# Mutations in a nanobody modelled against YdfG

The target was the NADP-dependent 3-hydroxy acid dehydrogenase YdfG from unclassified Muribaculaceae.

Target sequence: MNILIIGATSGIGHCLWKYYVAKDHNVIVTGRRKELLENMAKNFPEHTHAILCDISHTKLLDNALASIIHKYGQIDLAIVCAGIGELNPNLDVETELSTLSVNVMGWANAVASIYRVFERQKSGHLVTVTSVQPSAIAY

Starting nanobody, numbered sequentially along the chain: QVQLQESGGGLVQAGGSLRLSCAASGNTISGWWVGWYRQAPGKEREFVAGIIDSSTDYADSVKGRFTISRDNAKNTVYLQMNSLKPEDTAVYYCAAFELRSLEFYWGQGTQVTVSS

All structures and binding outcomes described here were predicted by computation, and none was measured.

## Design 1: D57E and L99M

Under D57E and L99M, the predicted affinity moved upward. In CDR2, Glu57 kept the hydrogen bond that Asp57 had made to target His14, and its longer side chain added a salt bridge to Lys18. In CDR3, Met99 retained the leucine's contacts with target Tyr19 and Tyr20 and also touched Leu16. Either gain could have helped, and both mutations entered the baseline, the best design so far.

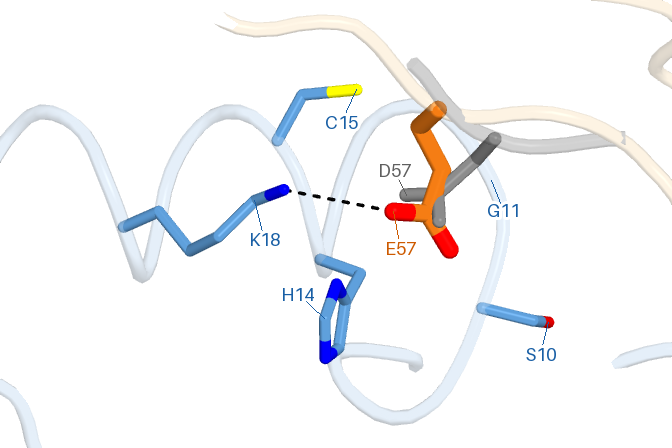
D57E beside target His14, Cys15 and Lys18, with the old side chain gray, the new one orange and target residues blue. Only one of the repeated predictions is pictured each time, with dashes for its possible hydrogen bonds; some don't hold up in repeat predictions, and the text doesn't count them.

## Design 2: M99I and L102A

For M99I with L102A, modelled binding worsened. In CDR3, Ile99 kept target Leu16 but lost both tyrosines, and Ala102 only grazed Val127, where leucine had lain against Leu77, His125 and Val127. The nanobody shifted, gaining contacts through CDR2 while its Phe97 and Phe104 lost hydrophobic partners. Alanine was probably too small to cover this largely nonpolar patch. The baseline was retained.

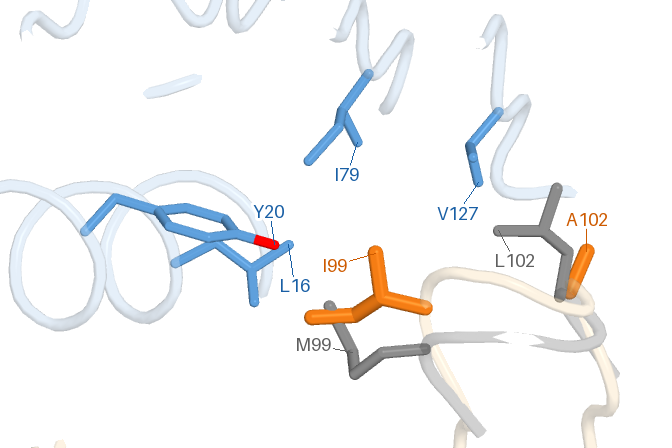
M99I and L102A near target Leu16, Tyr20 and Val127, with the old binder superposed on the new pose.

## Design 3: L102F and F104L

By the model's reckoning, the L102F and F104L variant bound about as well as the baseline. Phe102 met the same target residues as leucine had, while Leu104, also in CDR3, kept Val129 and Pro134 but lost Ile12. These positions appeared to tolerate exchanges between large hydrophobic residues, although opposing effects could have cancelled. Neither mutation was kept.

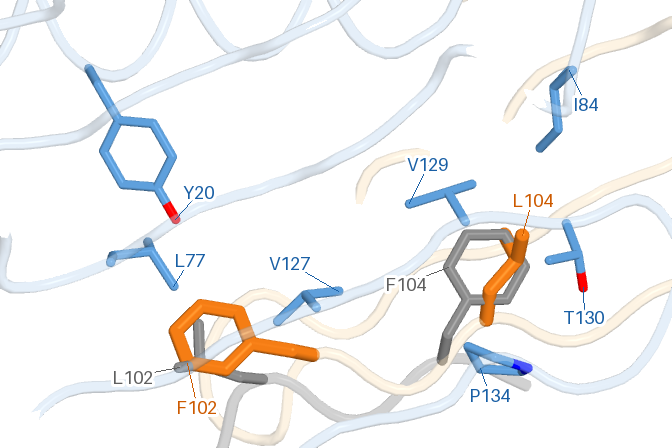
L102F and F104L near target Leu77, Val127, Val129 and Pro134.

## Design 4: E57L and L102I

Following E57L and L102I, the complex showed greatly impaired predicted binding, and the nanobody could not be placed reliably. Leucine cannot supply the hydrogen bond to target His14 or the salt bridge to Lys18 that Glu57 had made. Isoleucine, which branches close to the backbone, may also have fitted poorly against target Leu77 and Val127. Both mutations were discarded.

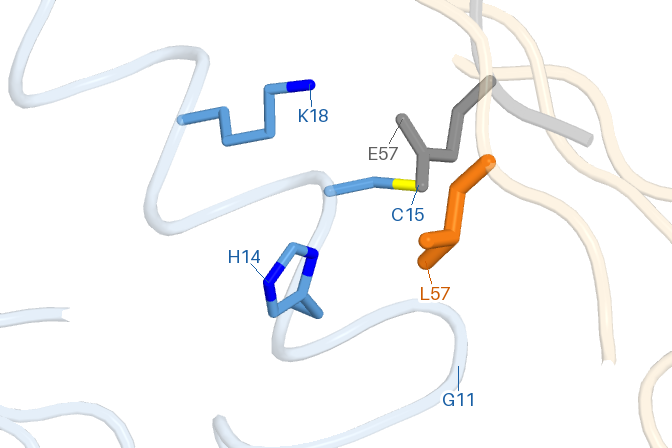
E57L with target Gly11, His14, Cys15 and Lys18.

## Design 5: I52V and S55F

I52V and S55F left the nanobody a stronger predicted binder. In CDR2, Val52 preserved the contact with target Tyr19. Ser55 had hydrogen-bonded to target Lys18, whereas Phe55 lay across Lys18, Tyr19 and Ala22, a helical surface whose aromatic and aliphatic groups would suit a ring.

Binder Asp53 also gained contact with target Tyr19 and a salt bridge to Lys23, and binder Trp33 reached Leu16, although Glu57 lost its hydrogen bond to His14. The mutations were not tested separately, and both joined the baseline.

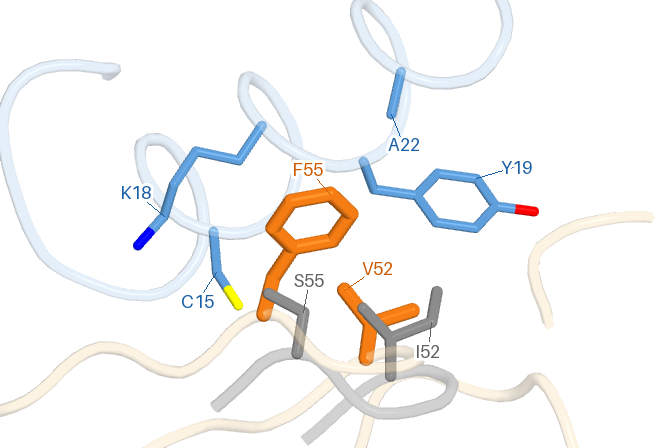
I52V and S55F beside target Cys15, Lys18, Tyr19 and Ala22.

## Design 6: D53G

Under D53G, the computed affinity fell sharply. Asp53 in CDR2 had touched target Tyr19 and paired with Lys23, but glycine made no consistent contact. Binder Glu57 also lost target Gly11, and Met99 lost Leu16. Removing the side chain probably cost both packing and charge pairing, and may have loosened the loop. Asp53 was retained.

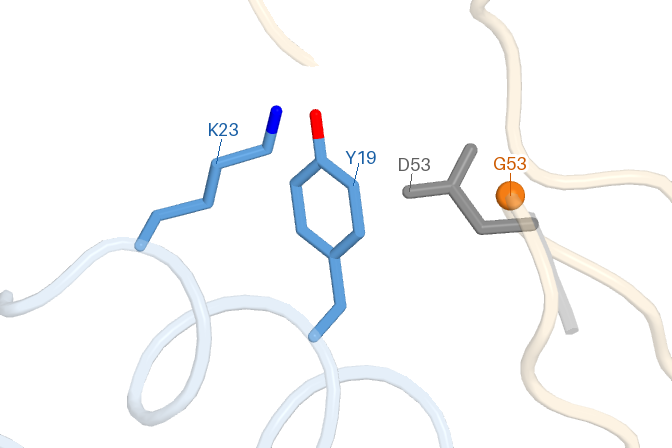
D53G beside target Tyr19 and Lys23.

## Design 7: T56L and M99W

For T56L with M99W, predicted binding was far worse, and no dependable binding geometry emerged. Thr56 in CDR2 had hydrogen-bonded to target Lys18 through its backbone, which leucine could in principle also do. Tryptophan may have been too bulky for the space Met99 occupied among target Leu16, Tyr19 and Tyr20, but the cause was not isolated. The baseline stood.

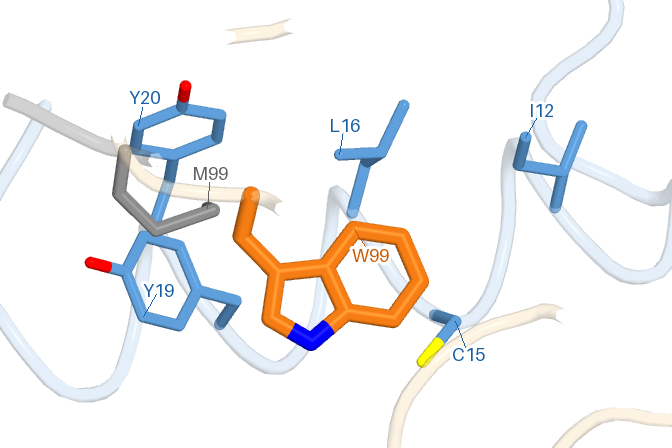
M99W with target Leu16, Tyr19 and Tyr20.

## Design 8: M99I

By the model's reckoning, the M99I variant was about as good a binder as the baseline. Ile99 preserved the contacts with target Leu16, Tyr19 and Tyr20, suggesting that another aliphatic side chain of similar size sufficed. This pointed to L102A as the likelier cause of the loss in design 2, although the baseline had since changed. Met99 stayed.

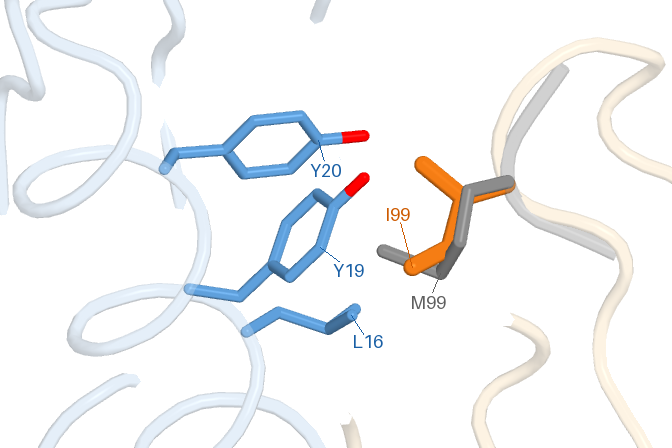
M99I beside target Leu16, Tyr19 and Tyr20.

## Design 9: V52Y and F104P

Following V52Y and F104P, modelled binding was severely impaired, with no trustworthy placement of the nanobody. Tyrosine may have crowded target Tyr19, which the smaller Val52 had touched. Proline removed the ring that had met target Ile12, Val129 and Pro134, and could have distorted the CDR3 backbone. Neither mutation was adopted.

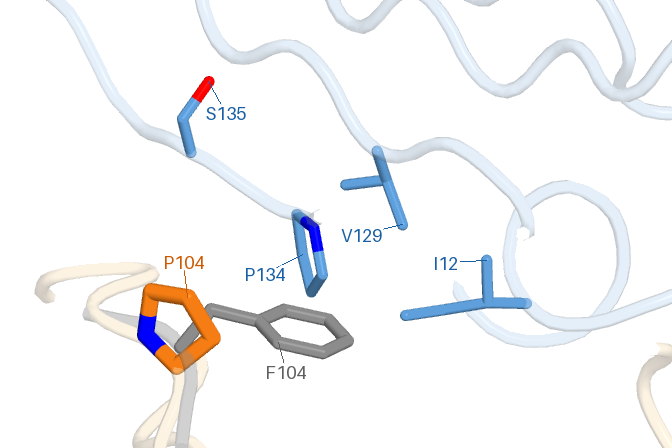
F104P with target Ile12, Val129 and Pro134.

## Design 10: F55E

F55E left the nanobody a much weaker predicted binder, and its position on the target became uncertain. Although glutamate might have paired with target Lys18, it replaced the ring covering Lys18, Tyr19 and Ala22 with a charge close to binder Asp53 and Glu57. Since neutral serine had allowed a defined complex earlier, the added charge probably mattered as well as the lost packing. Phe55 was retained.

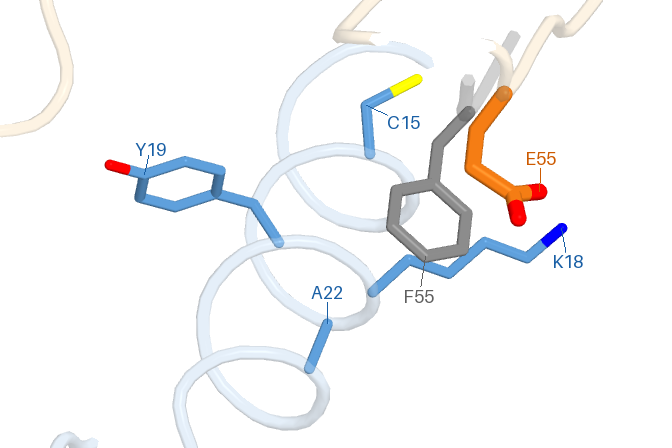
F55E with target Lys18, Tyr19 and Ala22.

## Design 11: G50S and F55P

Under G50S and F55P, the predicted affinity moved downward. In CDR2, Gly50 had only brushed target Cys15, and neither Ser50 nor Pro55 held a lasting contact. The nanobody moved, gaining some CDR3 contacts while framework Arg45 and Phe47 lost target Ser131 and Gly11, respectively. Loss of the Phe55 ring was a plausible cause, but Ser50 could have contributed. The baseline was unchanged.

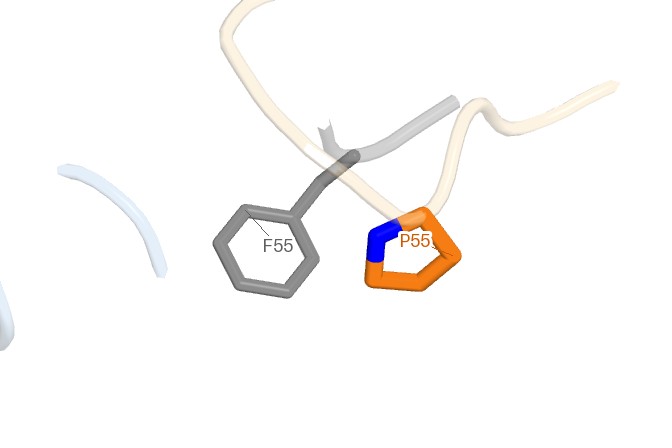
F55P with the old binder superposed on the new pose and no target residue close enough to be drawn.

## Design 12: D53M

For D53M, computed binding worsened. Met53 still touched target Tyr19 but could not form the salt bridge to Lys23. The decline was smaller than with glycine, suggesting that side-chain bulk and negative charge each contributed here. Asp53 remained.

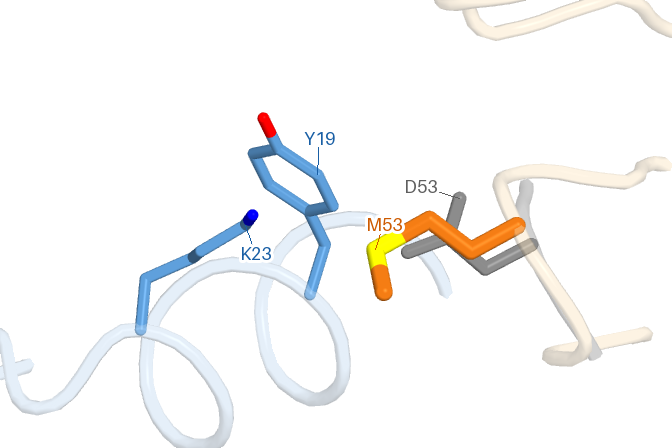
D53M beside target Tyr19 and Lys23.

## Design 13: W33L

By the model's reckoning, the W33L variant was a weaker binder than the baseline. Leu33 in CDR1 touched target Ile12, Cys15 and Leu16, just as tryptophan had, so the contacts alone did not explain the result. The broad indole ring may have covered this hydrophobic stretch of helix more fully. Trp33 was kept.

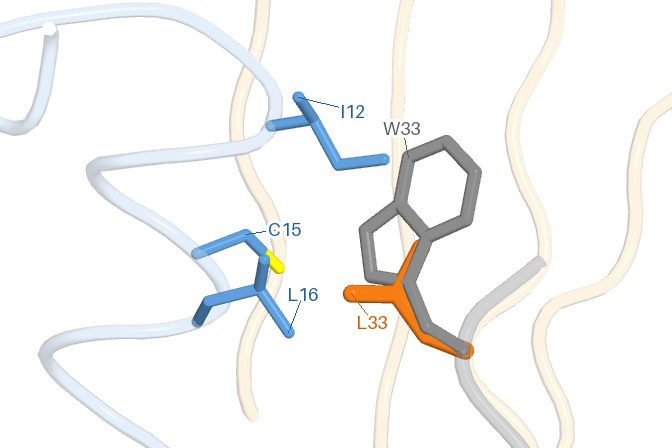
W33L beside target Ile12, Cys15 and Leu16.

## Design 14: E57T

Following E57T, the complex showed impaired predicted binding. Thr57 hydrogen-bonded to target His14 and the backbone of Cys15, but gave up the contact with Gly11 and the salt bridge to Lys18. The new hydrogen bonds apparently did not compensate for the reach and charge of glutamate, and Glu57 was retained.

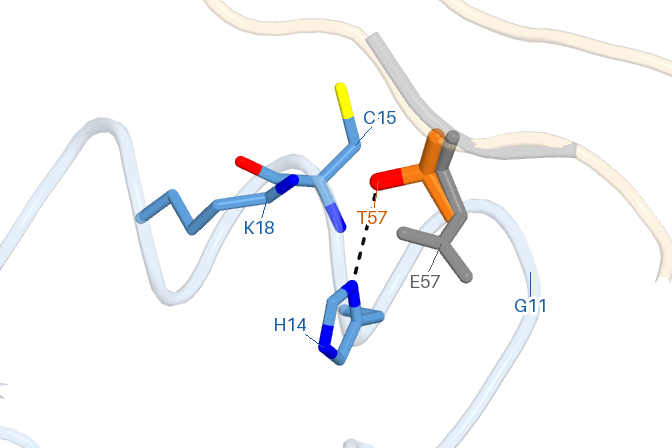
E57T beside target Gly11, His14, Cys15 and Lys18.

## Design 15: F97L

F97L left the nanobody a stronger binder in the model. Phe97 in CDR3 had touched target Leu16 and Val127, whereas Leu97 touched only Leu16. Binder Met99 also lost target Tyr20, and Leu102 lost His125. These losses did not account for the improvement, though a smaller side chain may have let the loop settle with less strain. F97L entered the baseline.

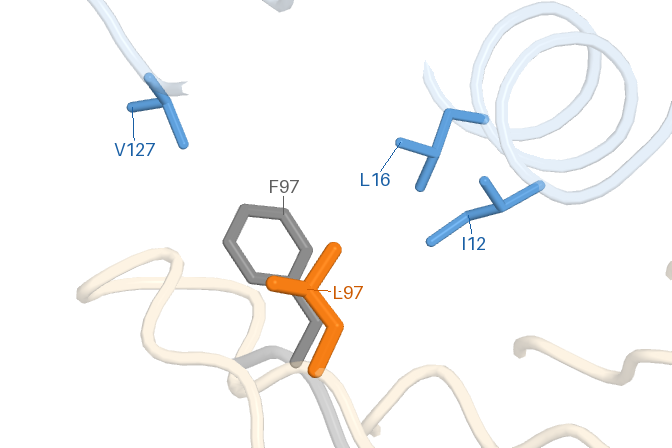
F97L near target Ile12, Leu16 and Val127.

## Design 16: W33I and E57D

Under W33I and E57D, the predicted affinity dropped steeply. Ile33 touched target Cys15 and Leu16 in place of Ile12 and Cys15. The shorter Asp57 hydrogen-bonded to target His14 but lost Cys15 and the salt bridge to Lys18. The nanobody shifted, separating its Asp53 and Phe55 from target Tyr19, and Phe55 from Ala22. Both mutations echoed earlier unfavorable changes at these positions, so either could have contributed. Neither was carried forward.

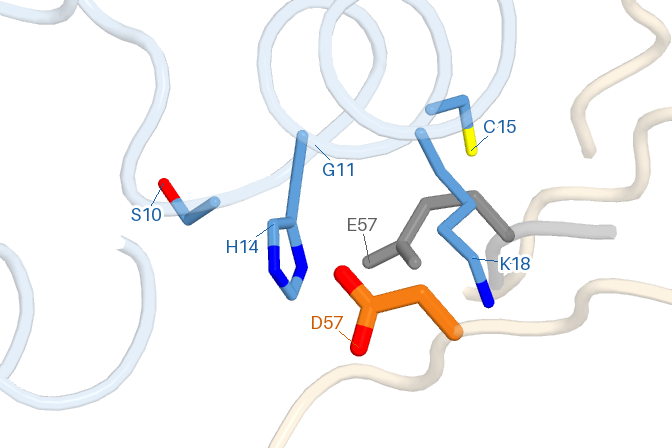
E57D beside target His14, Cys15 and Lys18.

## Design 17: W33Y and D53W

For W33Y with D53W, modelled binding was far worse, and the complex could not be predicted with confidence. Tyr33 offered a smaller, more polar ring where tryptophan had met target Ile12 and Cys15. Trp53 put a bulky, uncharged group where aspartate had touched target Tyr19. Their effects could not be separated, and the baseline was retained.

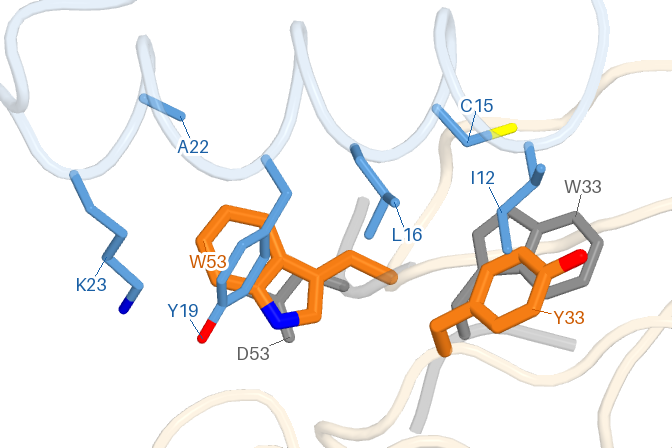
W33Y and D53W with target Ile12, Cys15, Tyr19 and Lys23.

## The resulting nanobody

Design 15, carrying I52V, S55F, D57E, F97L and L99M, was the best overall. It was predicted to bind far better than the starting nanobody, with moderate confidence in its interface.

Final sequence: QVQLQESGGGLVQAGGSLRLSCAASGNTISGWWVGWYRQAPGKEREFVAGIVDSFTEYADSVKGRFTISRDNAKNTVYLQMNSLKPEDTAVYYCAALEMRSLEFYWGQGTQVTVSS

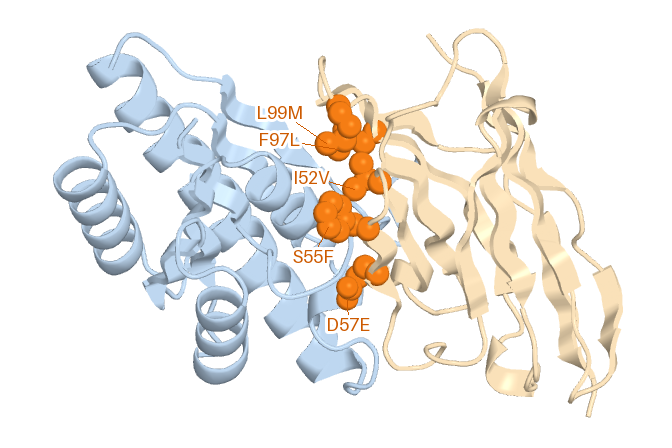
The whole final complex, with the target pale blue, the binder pale orange and side chains that differ from the start shown as orange spheres.

## What the predictions favored

The modelled interface centered on the target helix running from Ile12 to Lys23. The predictions favored tryptophan at binder position 33 against Ile12 and Cys15, phenylalanine at 55 across Lys18, Tyr19 and Ala22, and a long acidic side chain at 57 to pair with Lys18. Valine at 52 and aspartate at 53 adjoined Tyr19. Aspartate was preferred to glycine and methionine, although its salt bridge to Lys23 was absent from the final model.

In CDR3, the predictions favored leucine over phenylalanine at 97 and accepted methionine or isoleucine at 99, both positions facing target Leu16. Large hydrophobic residues at 102 and 104 suited the strand residues Leu77, Val127 and Val129.

The clearest changes to avoid were glycine or methionine at 53, glutamate at 55, leucine at 33 and threonine at 57. Alanine at 102, proline at 55 or 104, and large aromatics at 52, 53 or 99 also accompanied weaker predicted binding, but were tested only alongside other mutations.